User: Which surface of the target, a Rieske 2Fe-2S domain-containing protein from Tenacibaculum, does this nanobody cover?

Target: MNAIIDLSLPEFSGLLVPGGESQNVIQGRNVFIFRTGASGYRAFDQQCPEQNCSSLMTFNGVEISCPCDDKKYNYLSGGAPLDGKGCNALLYFVTPISNNQLRISR

Starting binder: EVQLLESGGGLVQPGGSLRLSCAASGFTVRDYNMSWVRQAPGKGPEWVSGIFAKFDPTYYADSVQGRFTISRDNSKNTLYLQMNSLRAEDTAVYYCARRYRGGHVFTTLWEFFDSRGQGTLVTVSS

Predicted starting complex, target first:
Amino acid sequence: MNAIIDLSLPEFSGLLVPGGESQNVIQGRNVFIFRTGASGYRAFDQQCPEQNCSSLMTFNGVEISCPCDDKKYNYLSGGAPLDGKGCNALLYFVTPISNNQLRISR
Amino acid sequence: EVQLLESGGGLVQPGGSLRLSCAASGFTVRDYNMSWVRQAPGKGPEWVSGIFAKFDPTYYADSVQGRFTISRDNSKNTLYLQMNSLRAEDTAVYYCARRYRGGHVFTTLWEFFDSRGQGTLVTVSS
């Protein structure tokens, strides 16, 4: 993944407010993007991180959840599972390029 | 029925302090991302501060960072905004707002919230 996104586009309007989120398809991947502060962003792959699950995770406004095993993940940190066991959610690098552009990479 | 009731506004001198309260009913404050939004006379709304659901991380607009503190008391189902070192530019109606939990394309700040109170007026004047 090496993508530049334009935050002014309507599909990213969920990132207008700090604490908001967006769910997008980026270079063939389903991605969560969170605005975790006034200038902070985090991005996670929506694919459930455990190998025995091919499902996409969901976000309920509070927690990322995998439907295969009901595991929850902390989107305000590095995607660590809340039960402390198993794989983290896959985190992408988010690099600001300009006022309205972010680079999402891995 | 979801209700948000702001209180604690008033007239205060520059450099002074106020604590705003937002009593919530019809939902559990801890389960939602909550914000304070202000609107000065004749201006559009401005996001001020937020607190994440269930976790305690807080975040602030640059204009209030270091002066304002958002918090909540889950036992009273109440959100607070402690405002210190108040300035004339802080004069506004302050609203407590609950973050919308759906995925939507939004075009305005108020569309990010599915509920807000009637607001409480803060006037900073000498």
């Amino acid at each position: 993944m090496n993508a530049i996104i334009d935050l002014s586009l309507p599909e990213f309007s969920g990132l207008l407010v700090p604490g908001g989120e967006s769910q997008n398809v980026i270079q063939g991947r389903n991605v969560f993007i969170f605005r975790t502060g006034a200038s902070g962003y985090r991005a996670f792959d929506q694919q459930c991180p455990e190998q025995n699950c091919s499902s996409l995770m969901t976000f309920n406004g509070v927690e990322i959840s995998c439907p295969c095993d009901d595991k929850k993940y902390n989107y305000l940190s590095g995607g660590a599972p809340l039960d402390g066991k198993g794989c983290n959610a896959l985190l992408y690098f988010v690099t600001p390029i300009s006022n309205n552009q972010l680079r999402i990479s891995r | 029925e979801v209700q948000l009731l702001e209180s604690g506004g008033g007239l205060v001198q520059p450099g002074g302090s106020l604590r705003l309260s937002c009593a919530a009913s019809g939902f559990t404050v801890r389960d939602y991302n909550m914000s304070w939004v202000r609107q000065a006379p004749g201006k559009g709304p401005e996001w001020v501060s937020g607190i994440f659901a269930k976790f305690d991380p807080t975040y602030y607009a640059d204009s209030v960072q270091g002066r304002f503190t958002i918090s909540r008391d889950n036992s009273k189902n109440t959100l607070y905004l402690q405002m210190n070192s108040l300035r004339a530019e802080d004069t506004a109606v302050y609203y407590c707002a609950r973050r919308y939990r759906g995925g939507h394309v939004f075009t305005t700040l108020w569309e990010f919230f599915d509920s807000r109170g009637q607001g409480t007026l803060v006037t900073v004047s000498s």

Reply: The modelled site runs from a short helix at Ser13 and Gly14, through Val17 and Pro18, into a strand from Gly19 to Gln23. It also includes loops around Thr36, Val62, Leu76 and Leu82. Numbering is sequential along each chain, without an antibody scheme. All structures and binding changes here are computed rather than measured.

User: True or false: with binder Tyr59 to Asp, the nanobody binds less well.

Reply: True, predicted binding falls. Neither this CDR2 variant nor the start docks reliably, so contacts cannot explain it. The start remains the parent, the best design so far, on which each edit is made.

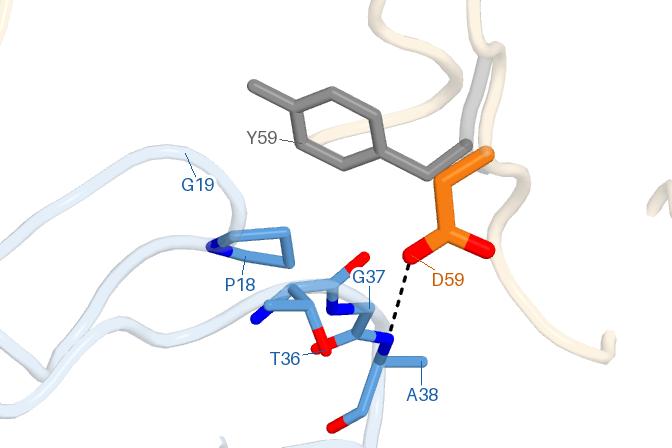
Binder Tyr59 to Asp, with the old side chain gray, the new one orange, and target residues including Pro18, Gly19 and Thr36 blue. Each close-up shows one of several predicted models, with close polar atoms joined by dashes; a bond that most other predictions lack is treated as absent in the text.

User: Does Lys54 to Phe in CDR2 cost any binding?

Reply: Yes, some predicted binding is lost. An aromatic ring replaces a flexible, charged side chain, and the binder's placement stays uncertain.

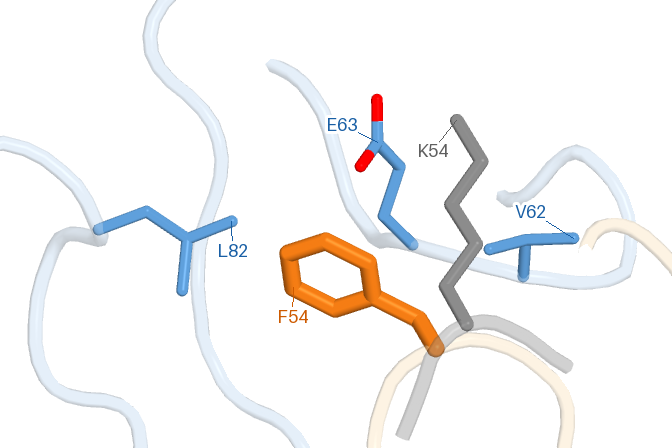
Binder Lys54 to Phe, with target Val62, Glu63 and Leu82.

User: Should Asn33 to Leu in CDR1 go into affinity maturation?

Reply: No, it is predicted to undermine binding. Leucine lacks the amide's hydrogen-bonding groups, but without a dependable pose no lost partner can be named.

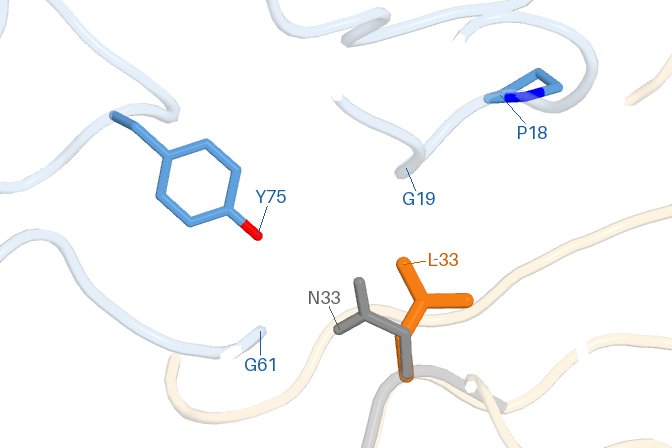
Binder Asn33 to Leu, with target Pro18, Gly19, Gly61 and Tyr75.

User: Does Arg101 to Gln in CDR3 improve affinity?

Reply: No, computed affinity is about steady. Glutamine drops the charge but stays polar. Docking remains unresolved, and the parent is kept.

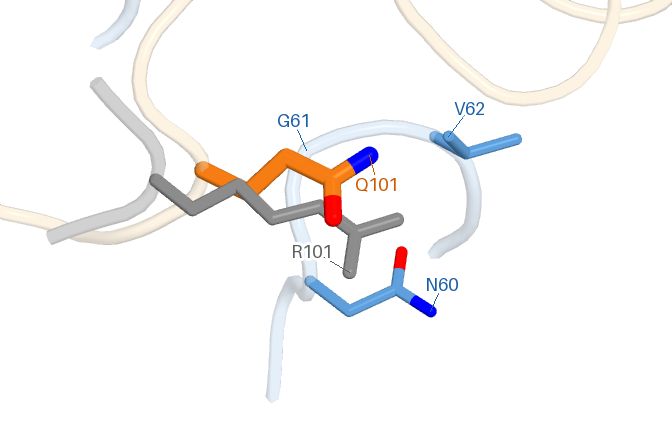
Binder Arg101 to Gln, with target Asn60, Gly61 and Val62.

User: Is Phe52 to Tyr in CDR2 likely to hurt the interaction?

Reply: Yes, the prediction is weaker binding. The ring gains a hydroxyl, but its surroundings are too uncertain to suggest a cause.

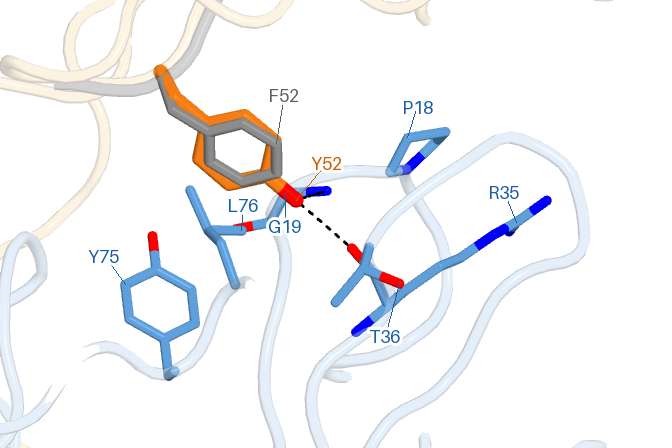
Binder Phe52 to Tyr, with target Gly19, Thr36 and Leu76.

User: True or false: Asp31 to Ile in CDR1 weakens binding.

Reply: True, modelled binding declines. A branched hydrocarbon replaces an acid, again with no trustworthy pose to interpret.

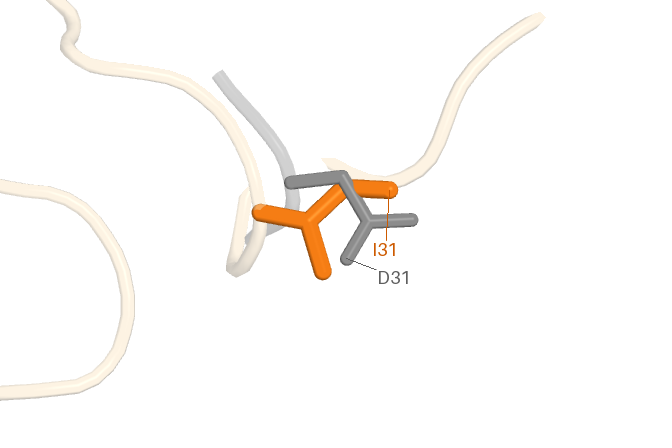
Binder Asp31 to Ile, with no target residue near enough to draw.

User: Does Lys54 to Leu cost us anything?

Reply: No, it brings a large predicted gain and becomes the parent. The binder now has a defined pose, with its Leu54 against target Asn74, Tyr75, Leu76 and Leu82. This largely nonpolar patch probably suits leucine better than charged lysine. Since phenylalanine fares worse, shape seems to matter alongside hydrophobicity.

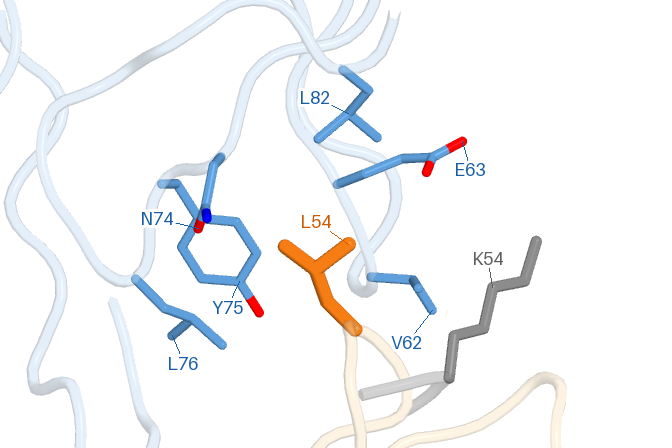
Binder Lys54 to Leu, with target Asn74, Tyr75, Leu76 and Leu82.

User: Should Phe112 to Tyr in CDR3 be carried forward?

Reply: No, it lowers predicted binding. Phenylalanine touches target Gly14 and Val17, whereas tyrosine keeps only Val17. Binder Phe106 picks up Gly14, but binder Arg99 loses a hydrogen bond to the target's Gly19 backbone. The added hydroxyl may fit poorly beside the helix.

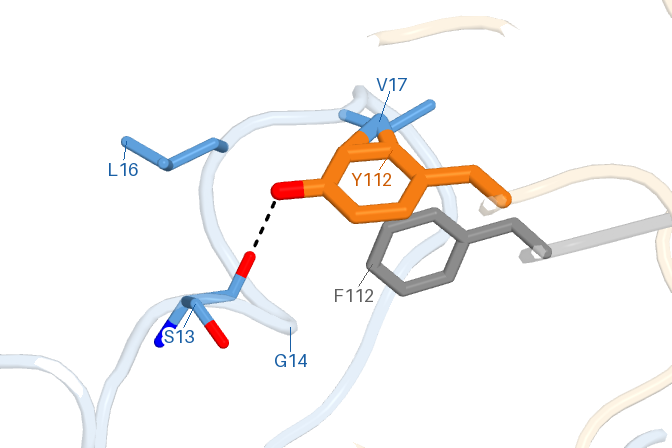
Binder Phe112 to Tyr, with target Gly14 and Val17.

User: Does Phe112 to His improve affinity?

Reply: Yes, computed affinity improves, making this the parent. Histidine keeps both target Gly14 and Val17, while binder Trp47 gains contact with Val17 and binder Phe106 with Gly14. The smaller ring may let these neighbours settle closer, although binder Arg99 loses its hydrogen bond to target Gly19 and salt bridge with Glu21.

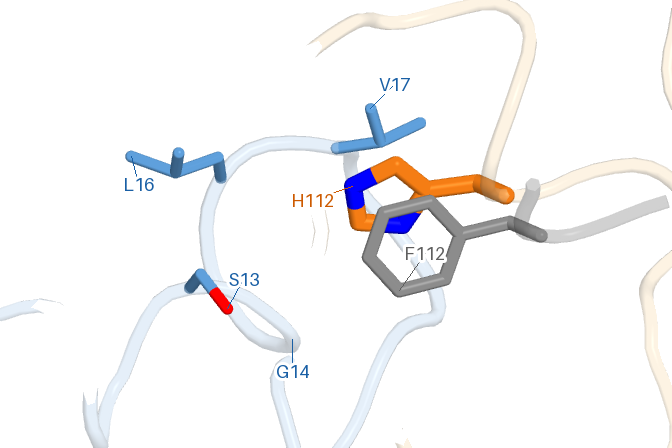
Binder Phe112 to His, with target Gly14 and Val17.

User: Is Arg99 to Tyr in CDR3 likely to hurt?

Reply: Yes, predicted binding drops sharply. Like arginine, tyrosine hydrogen-bonds to the target's Pro18 backbone and touches Gly19, and it adds packing against Pro18. However, binder Tyr59 shifts from those residues to target Thr36, so the new ring may be crowding it out.

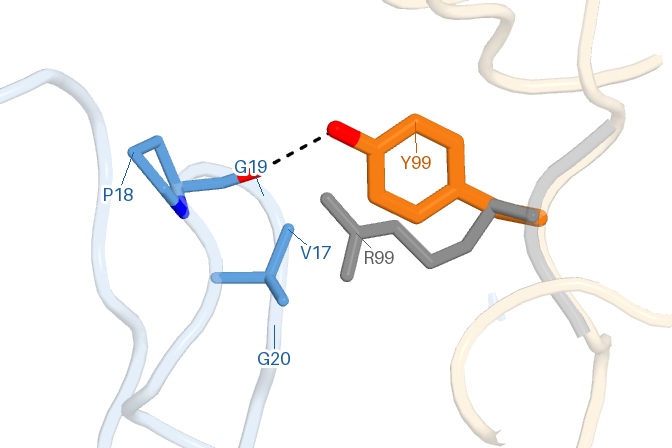
Binder Arg99 to Tyr, with target Pro18 and Gly19.

User: True or false: with Arg101 to Gly, the binder falls short of the parent.

Reply: True, it is expected to bind far less well. In the parent, Arg101 rests against target Asn60 and hydrogen-bonds to its backbone. With glycine, the binder no longer docks reliably, perhaps because that anchor is gone and CDR3 is more flexible.

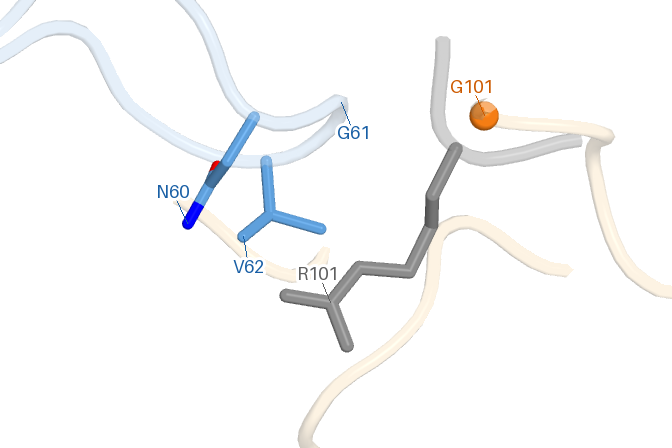
Binder Arg101 to Gly, laid onto the parent's pose, with target Asn60, Gly61 and Val62.

User: Does Arg101 to Leu cost any binding?

Reply: Yes, the predicted loss is large. Leucine only grazes target Asn60, Gly61 and Val62, and its side chain cannot make arginine's hydrogen bond. A long hydrogen-bond donor seems preferred, which also fits glutamine's neutral result, though that comes from a parent without a settled pose.

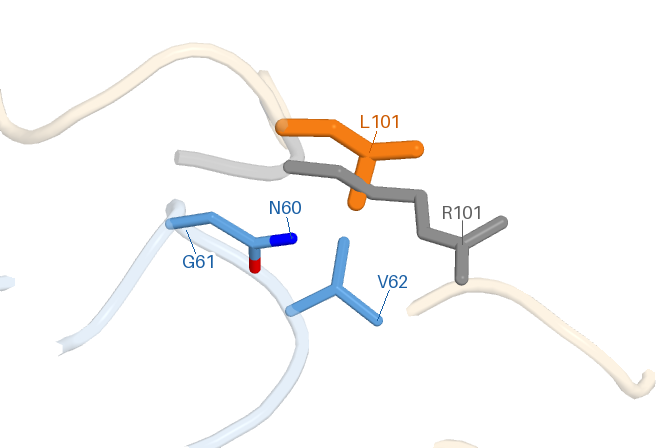
Binder Arg101 to Leu, with the parent laid onto the variant's pose beside target Asn60, Gly61 and Val62.

User: Should Arg99 to Val go into affinity maturation?

Reply: No, it severely undermines modelled binding, and the pose becomes uncertain. Short, nonpolar valine probably cannot replace arginine's hold on the target backbone at Pro18 and Gly19.

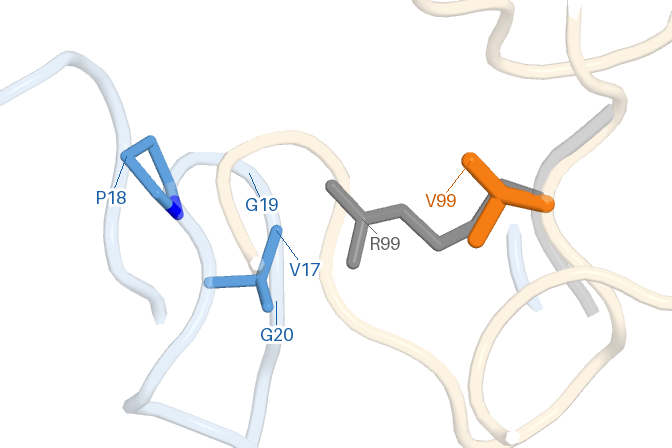
Binder Arg99 to Val, laid onto the parent's pose, with target Pro18 and Gly19.

User: Does Phe55 to Tyr in CDR2 improve affinity?

Reply: No, predicted affinity falls steeply. Phenylalanine lies against target Leu82; tyrosine instead hydrogen-bonds to target Glu63 and touches Asn74 and Leu76. Binder Leu54 meanwhile loses target Tyr75 and Leu76, suggesting that the new bond does not repay the disturbed packing.

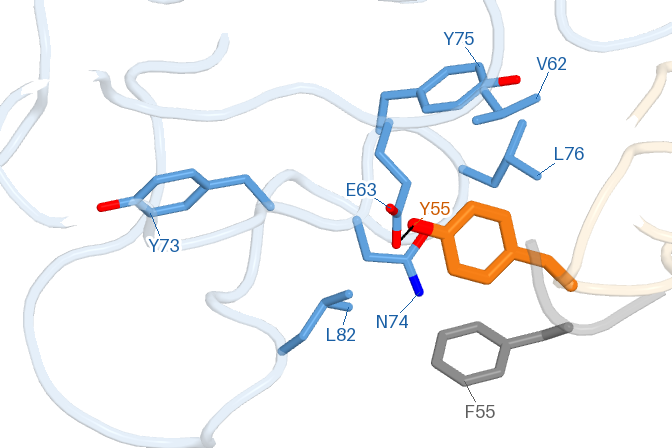
Binder Phe55 to Tyr, with target Glu63, Asn74, Leu76 and Leu82.

User: Is His112 to Lys likely to hurt the interaction?

Reply: Yes, badly, according to the prediction. Lysine keeps target Val17 but loses Gly14, which binder Phe106 also gives up. Binder Ala53 leaves target Val62, and binder Arg101 trades its bond to target Asn60 for contact with Val62. Binder Arg99 regains its salt bridge with target Glu21, apparently without compensating. A compact ring may fit the helix better than a long, charged chain.

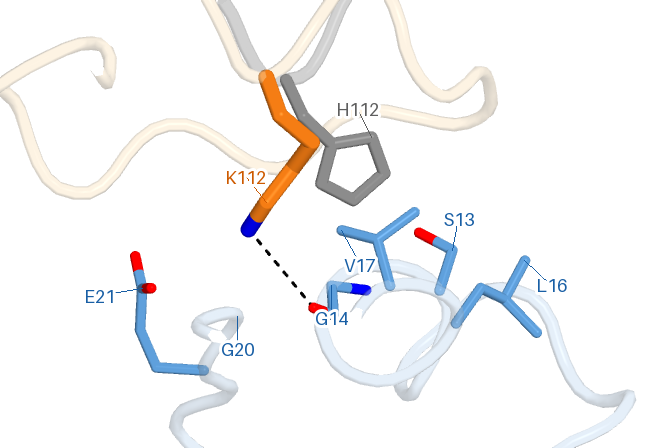
Binder His112 to Lys, with target Gly14, Val17 and Glu21.

User: True or false: Pro57 to Leu in CDR2 leaves binding weaker than the parent's.

Reply: False, it is predicted to bind better and becomes the parent. Both residues touch target Leu76, so the contacts alone do not explain the gain. Leucine may cover that nonpolar side chain more fully, or relax the loop's backbone.

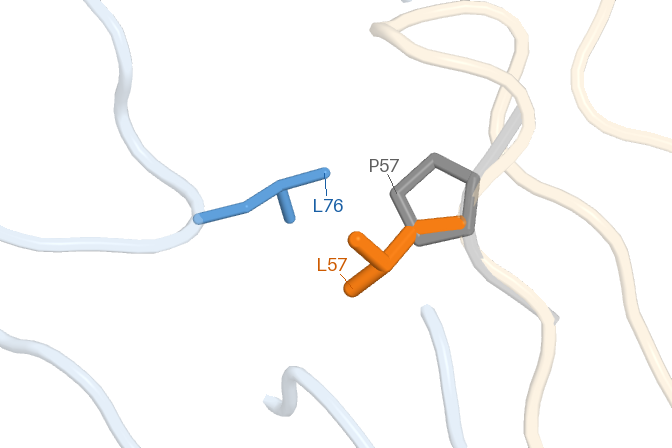
Binder Pro57 to Leu, with target Leu76.

User: Does Gly103 to Arg in CDR3 cost us anything?

Reply: No, computed binding rises, and the edit joins the parent. Glycine hardly reaches target Glu21, while arginine lies against target Gln23 and hydrogen-bonds to its backbone. Its length probably extends the interface along the strand.

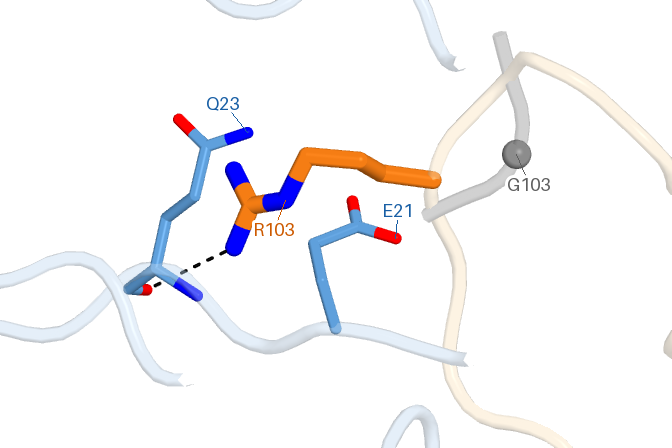
Binder Gly103 to Arg, with target Glu21 and Gln23.

User: On this parent, should Arg99 to Val be carried forward?

Reply: No, predicted binding is again far worse. Valine makes no lasting target contact, giving up the Pro18 hydrogen bond and Gly19 packing, and binder Phe113 loses target Val17. Binder Tyr59 now bonds to the Pro18 backbone but seems a poor substitute.

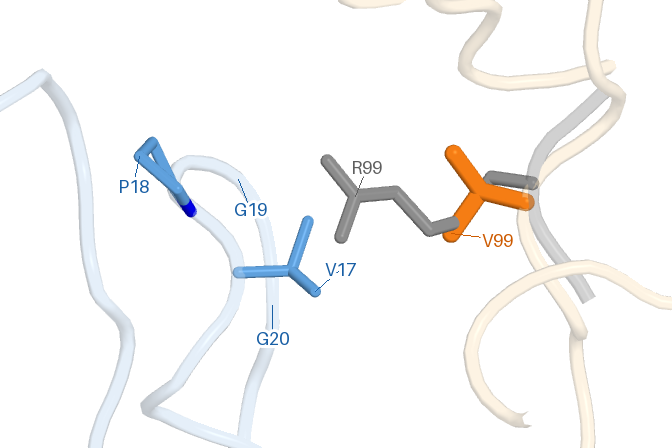
Binder Arg99 to Val, with target Val17, Pro18 and Gly19.

User: Which variant ranks best overall?

Reply: The one combining Lys54 to Leu, Pro57 to Leu, Gly103 to Arg and Phe112 to His. It has a confidently modelled interface and far better predicted binding than the start.

Its sequence: EVQLLESGGGLVQPGGSLRLSCAASGFTVRDYNMSWVRQAPGKGPEWVSGIFALFDLTYYADSVQGRFTISRDNSKNTLYLQMNSLRAEDTAVYYCARRYRGRHVFTTLWEHFDSRGQGTLVTVSS

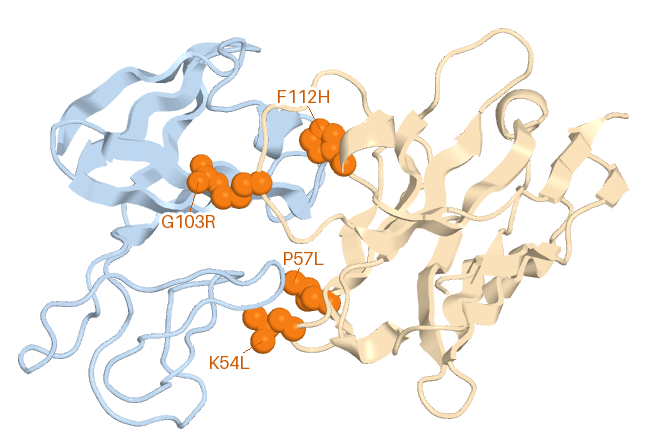
The whole complex, with the target pale blue, the binder pale orange, and side chains that differ from the start as orange spheres.

User: What does this target want from a binder?

Reply: The predictions favor nonpolar CDR2 side chains against the target's Leu76 and Leu82 patch: leucine at binder position 54 above all, phenylalanine at 55 and leucine at 57. Beside target Gly14 and Val17, they favor a compact histidine ring at 112, with binder Trp47, Phe106, Leu109 and Phe113 supplying further packing.

They also favor long hydrogen-bond donors that reach the target's backbone, with binder Arg99, Arg101 and Arg103 meeting target Pro18, Asn60 and Gln23, respectively. Binder Asn33, which bonds to the target's Gly61 backbone, is worth keeping, as are binder Phe52 and Tyr59 over target Gly19.

On the binder, the predictions argue against lysine or phenylalanine at 54, tyrosine at 52, 55 or 112, lysine at 112, valine or tyrosine at 99, and glycine or leucine at 101. They give little reason to accept a new hydrogen bond or salt bridge at the expense of the surrounding packing.